Target, the chemotaxis protein CheW: MAQQHASKKKTAAEELTQVCSVRLGDTLYGIPIRHILEIVGGARTQQVPLAPEFVGGLLHYRGDVLTTVSLRRVLDMPLNLATQDLLVIEHPAGCFGLLVDRVMEVRTVSSADFEPNPSTVSKQRNGLFAGAYKLDGGLMVMLNPGCLEPMRQAMACE

Starting nanobody: QVQLVETGGGLVQAGGSLRLSCAASGSTSSINQMGWFRQAPGKEREFVATIFLENGLKYYADSVKGRFTISRDNGKNMVYLQMHSLKPEDTAIYYCAADSSGLLPPGDDYDYWGQGTQVTVSS

The site lay mainly along two CheW strands, Glu38 to Gly41 and Val103 to Val106, which offered backbone hydrogen bonds beside hydrophobic side chains. In and around the binder's CDR2, Lys58, Tyr60 and Asp62 paired with the backbone of the first strand, while Leu57 and Tyr59 covered target Ile39. CDR3 paired with the second through Gly102 and Leu104, and binder Phe52 rested on target Val106.

Numbering is sequential along each chain, not an antibody scheme. All structures and outcomes here are computed predictions that have not been verified by measurement. Each design was compared with the parent sequence, meaning the best one up to that point.

The first design had tyrosine in place of Leu57, histidine in place of Leu103 and phenylalanine in place of Leu104, and modelling suggested far poorer binding. Leu57 had fitted against target Ile33, Ile36 and Ile39, and the CDR3 leucines along target Val103 to Glu105. The nanobody now sat elsewhere, near target Phe114 and Pro116, perhaps because the rings did not fit the original site.

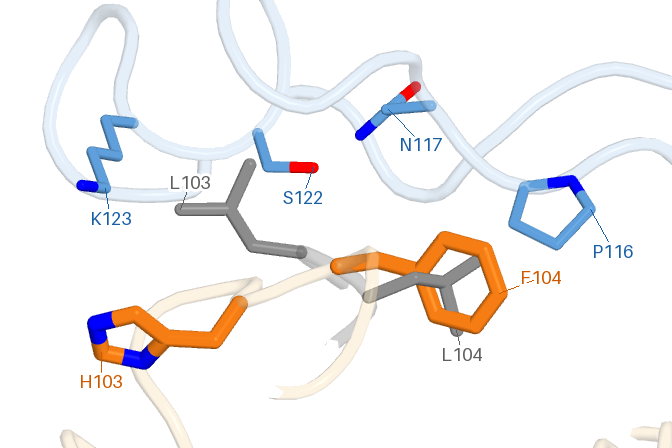
Phenylalanine in place of Leu104 and histidine in place of Leu103 near target Pro116 and Ser122, with the parent overlaid on the new pose (old side chains gray, new orange, target blue). Each close-up shows one of several predicted models, with close polar atoms joined by dashes; some don't hold up in repeat predictions, and the text doesn't count them.

Against the parent sequence, the design with valine in place of Lys58 and arginine in place of Gly102 lost heavily on predicted affinity. The original residues had made backbone hydrogen bonds to target Ile39 and Val106, respectively. No reliable complex emerged, so disturbed strand pairing was only a possible cause.

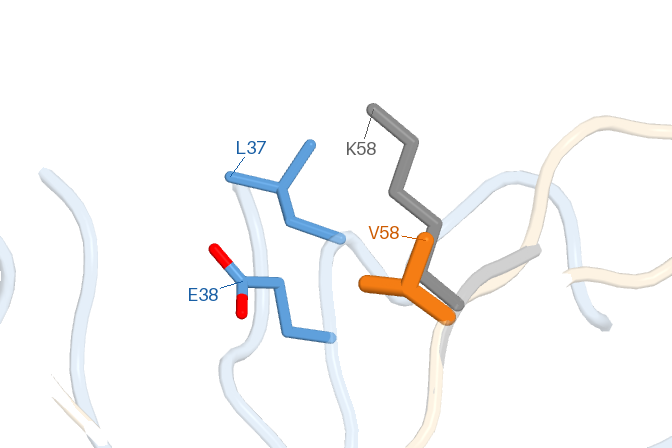
Valine in place of Lys58, beside target Leu37 and Glu38.

Threonine in place of Leu103 gave a design predicted to bind better. Leucine had leaned on target Glu105, whereas threonine only grazed it and Met104, and binder Asn55 gained packing against target Gln18. A small polar side chain probably suited that charged neighbour better. This became the parent sequence.

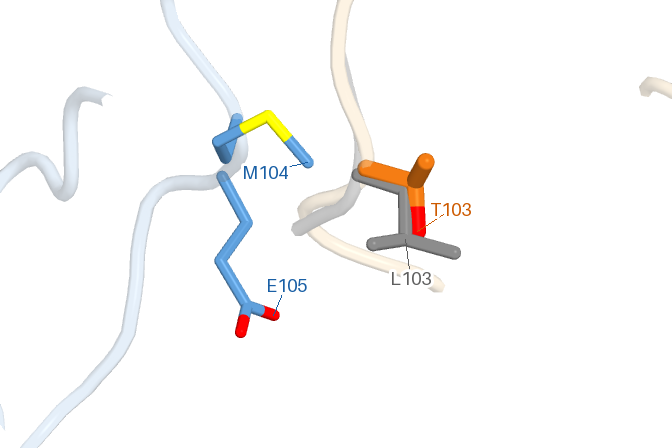
Threonine in place of Leu103, beside target Met104 and Glu105.

Incorporating alanine in place of Leu57, arginine in place of Lys58 and aspartate in place of Thr103 left predicted affinity about the same. In a shifted pose, Ala57 kept target Ile33 and Ile36 but lost Ile39, and Asp103 sat near the like charge of target Glu105. Arg58 added hydrogen bonds to target Leu37 and Tyr61, so gains may have offset losses. The parent sequence stayed.

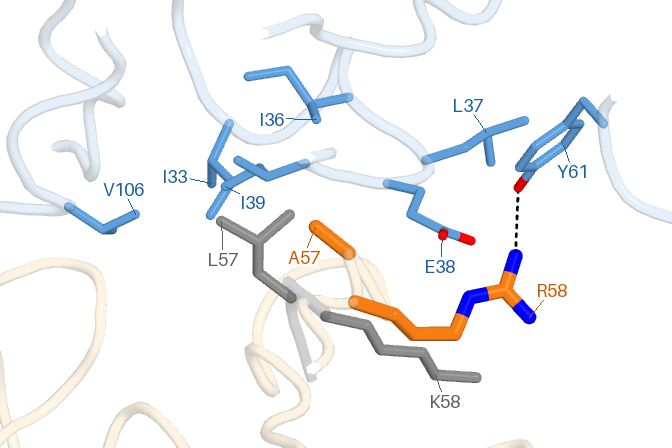
Alanine in place of Leu57 and arginine in place of Lys58, among target Ile33, Ile36, Leu37, Ile39 and Tyr61.

Modelling tyrosine in place of Phe52, proline in place of Tyr59 and glutamate in place of Pro105 suggested much weaker binding. Tyr59 had covered target Ile39, Gly41 and Val103, and the variant found no convincing placement. Proline generally distorts strands, though the other substitutions could also have mattered.

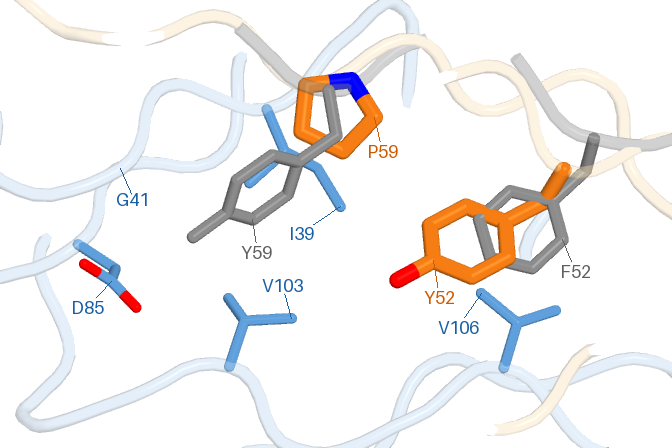
Proline in place of Tyr59 and tyrosine in place of Phe52, overlaid on the parent pose near target Ile39, Val103 and Val106.

The design with leucine in place of Gln33, histidine in place of Phe52 and leucine in place of Thr103 fell far behind on computed affinity. Its position on CheW was uncertain. Gln33 had made no steady contact, but the other changes put a more polar ring where Phe52 had met target Val106 and undid the helpful threonine.

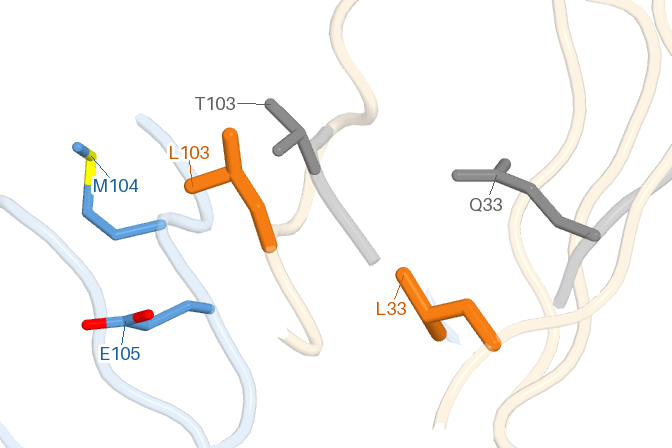
Leucine in place of both Thr103 and Gln33, with target Met104 and Glu105.

With asparagine in place of Gln33 and glutamate in place of Asn55, the nanobody was expected to be a better binder. Binder position 33 still had no lasting contact, while the longer Glu55 kept target Gln18 and Ile33 and also reached Val106. Binder Leu104 gained packing on target Met104, although Gly102 lost its backbone bond to the target. The added reach was a plausible cause, but neither substitution was tested alone. Both were carried forward.

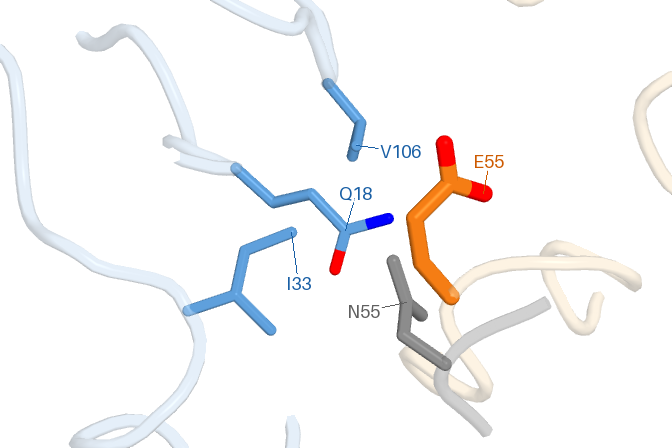
Glutamate in place of Asn55, near target Gln18, Ile33 and Val106.

Incorporating arginine in place of Phe52 sharply reduced predicted affinity. Instead of covering target Val106, the new side chain formed a salt bridge with target Glu90, and binder Leu104 lost its packing on target Val103 and Met104. The charge pair apparently could not replace the hydrophobic contacts.

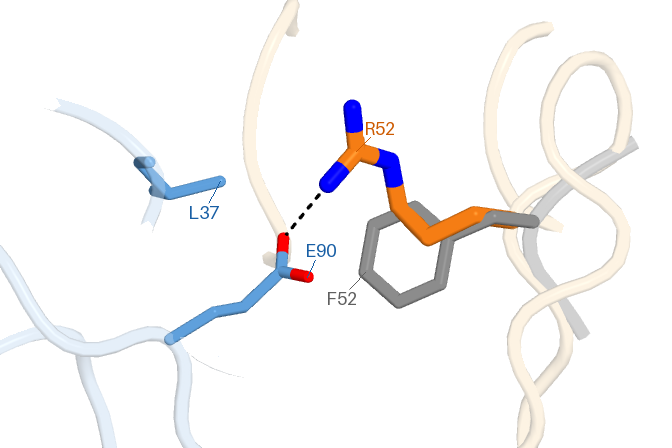
Arginine in place of Phe52 near target Leu37 and Glu90, with the parent overlaid on the new pose.

The calculation for glutamate in place of Phe52 and asparagine in place of Glu55 pointed to far poorer binding. Both parent residues had touched target Val106, and no dependable arrangement remained. Together with the arginine result, this suggested that position 52 tolerated neither charge, although the reversal at 55 may have contributed.

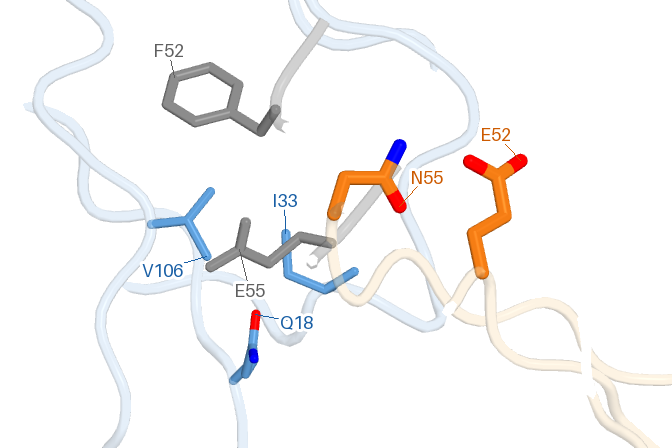
Asparagine in place of Glu55 and glutamate in place of Phe52, near target Gln18, Ile33 and Val106.

Against the parent sequence, methionine in place of Phe52, lysine in place of Tyr59 and valine in place of Leu104 lost badly on modelled affinity. The packing partners of target Val106, Ile39 and Val103 all changed at once. Without a trustworthy complex, the loss could not be traced further.

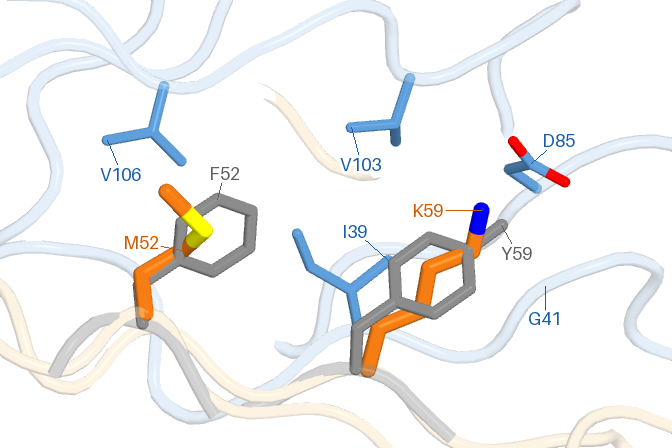
Lysine in place of Tyr59 and methionine in place of Phe52, overlaid on the parent pose near target Ile39, Val103 and Val106.

Methionine in place of Leu57, aspartate in place of Tyr59 and glutamate in place of Leu104 made a much poorer predicted binder, with no settled placement. The old residues had covered target Ile36, Ile39, Val103 and Met104. Burying carboxylates on such a nonpolar surface would probably have been costly.

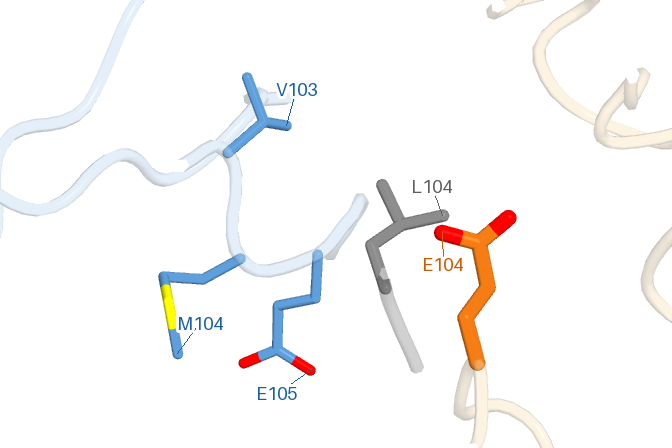
Glutamate in place of Leu104, overlaid on the parent pose by target Val103, Met104 and Glu105.

Introducing aspartate in place of Glu55 and phenylalanine in place of Leu104 cut expected affinity steeply, and the binding geometry was unresolved. Aspartate may have been too short to span target Gln18, Ile33 and Val106, or phenylalanine too bulky for leucine's spot on target Val103 and Met104.

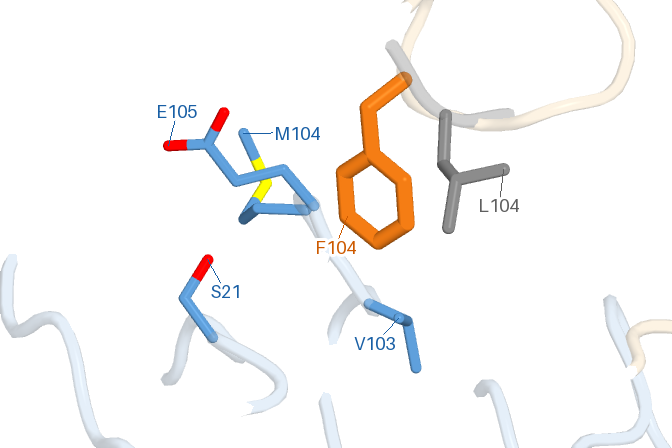
Phenylalanine in place of Leu104, overlaid on the parent pose by target Ser21, Val103 and Met104.

Modelling phenylalanine in place of Tyr59 suggested essentially unchanged binding. The ring still lay on target Ile39 and Gly41 and also touched Val103, while binder Leu104 lost its Val103 contact and its backbone bond to target Met104. The hydroxyl seemed dispensable, but the parent sequence kept tyrosine.

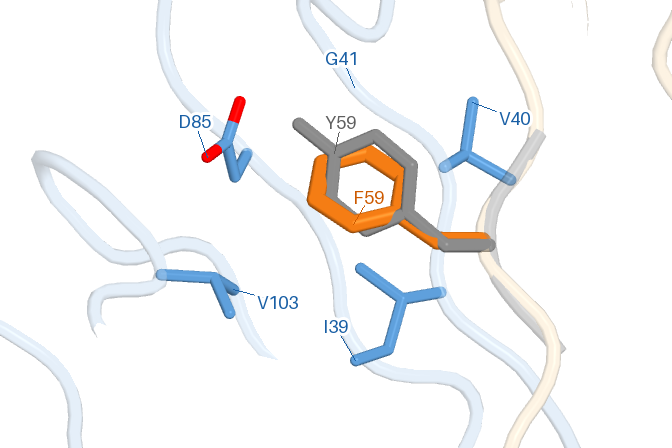
Phenylalanine in place of Tyr59, near target Ile39, Gly41 and Val103.

The design with phenylalanine in place of Glu55, valine in place of Leu57 and glutamate in place of Pro105 trailed far behind on predicted affinity. Binder positions 55 and 57 left the patch around target Ile33 and Ile36 for one around Phe114, where the new ring also met target Ala130, Tyr133 and Met142. Packing there apparently did not compensate for the lost site.

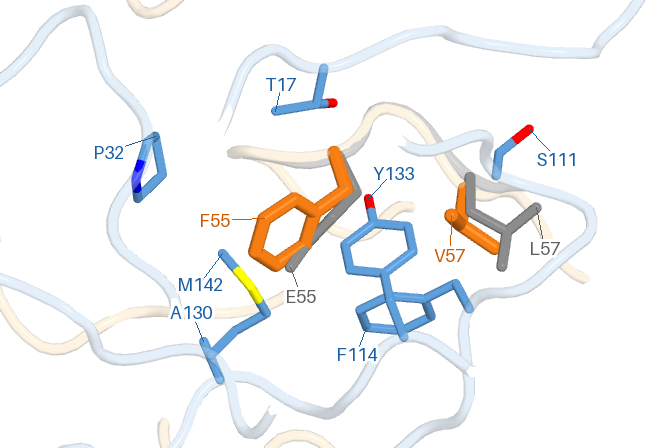
Phenylalanine in place of Glu55 and valine in place of Leu57 near target Phe114, Tyr133 and Met142, with the parent overlaid on the new pose.

Alanine in place of Glu55 was predicted to make a poorer binder. It retained target Ile33 but not Gln18 or Val106, and as the pose shifted, binder Tyr60 lost its backbone bonds to target Ile39 and Gly41. Glutamate's reach may therefore have helped keep the strands aligned.

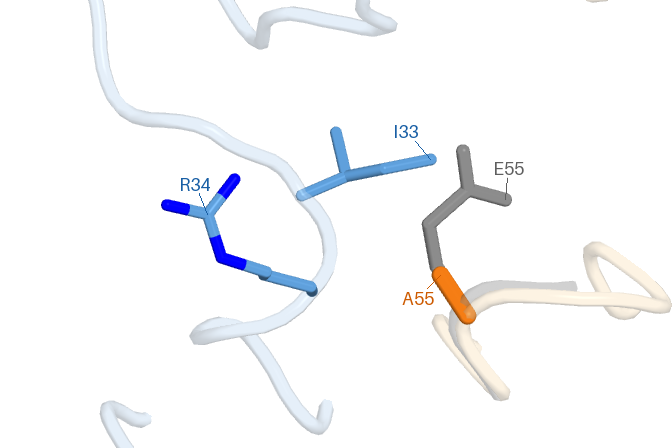
Alanine in place of Glu55 near target Ile33 and Arg34, with the parent overlaid on the new pose.

Incorporating leucine in place of Phe52, leucine in place of Gly102 and glutamine in place of Tyr110 boosted predicted affinity. Leu52 kept the contact with target Val106. Where glycine had only brushed target Glu105, Leu102 lay against Val106 and restored the backbone bond to it. Binder position 110 had no steady contact either way, and Glu55 and Leu104 each lost some packing. Better coverage of Val106 was a reasonable explanation, though no substitution was isolated. All three were kept.

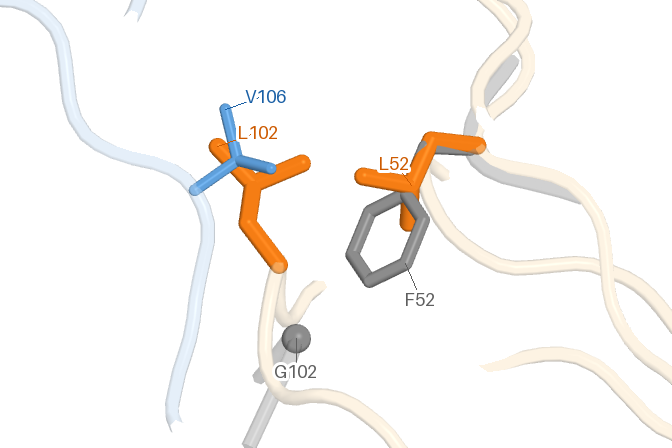
Leucine in place of both Gly102 and Phe52, around target Val106.

Modelling tryptophan in place of Thr103 suggested poorer binding. Unlike threonine, it pressed against target Met104 and Glu105 and hydrogen-bonded to the latter. However, binder Leu102 lost its packing on target Val106, even as Glu55 regained contact there. Bulk at 103 may have unsettled its neighbour, and threonine stayed.

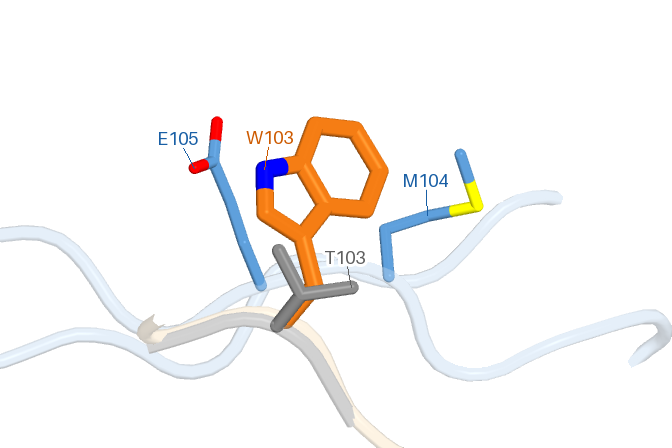
Tryptophan in place of Thr103, beside target Met104 and Glu105.

The best design overall, predicted to bind far better than the start, carried Asn33, Leu52, Glu55, Leu102, Thr103 and Gln110: QVQLVETGGGLVQAGGSLRLSCAASGSTSSINNMGWFRQAPGKEREFVATILLEEGLKYYADSVKGRFTISRDNGKNMVYLQMHSLKPEDTAIYYCAADSSLTLPPGDDQDYWGQGTQVTVSS

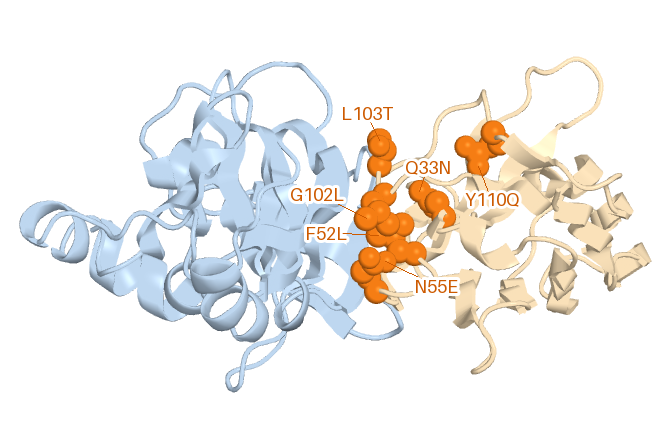
The final complex, with CheW pale blue, the nanobody pale orange and substituted side chains as orange spheres.

The predictions favored a binder that paired with both CheW strands, through the backbones of positions 58, 60 and 62 on one side and 102 and 104 on the other. Around those bonds they favored nonpolar side chains: leucine at 57 against target Ile36 and Ile39, tyrosine or phenylalanine at 59 over Ile39 and Gly41, leucine at 104 on Val103, and leucines at 52 and 102 on Val106. Glutamate did best at binder position 55, and small, polar threonine at 103.

The clearest things to avoid were arginine at 52, alanine at 55 and large hydrophobic residues at 103, each shown by a single substitution. Charge or proline at 59 and phenylalanine or glutamate at 104 also looked unfavorable, though they were only tried alongside other changes.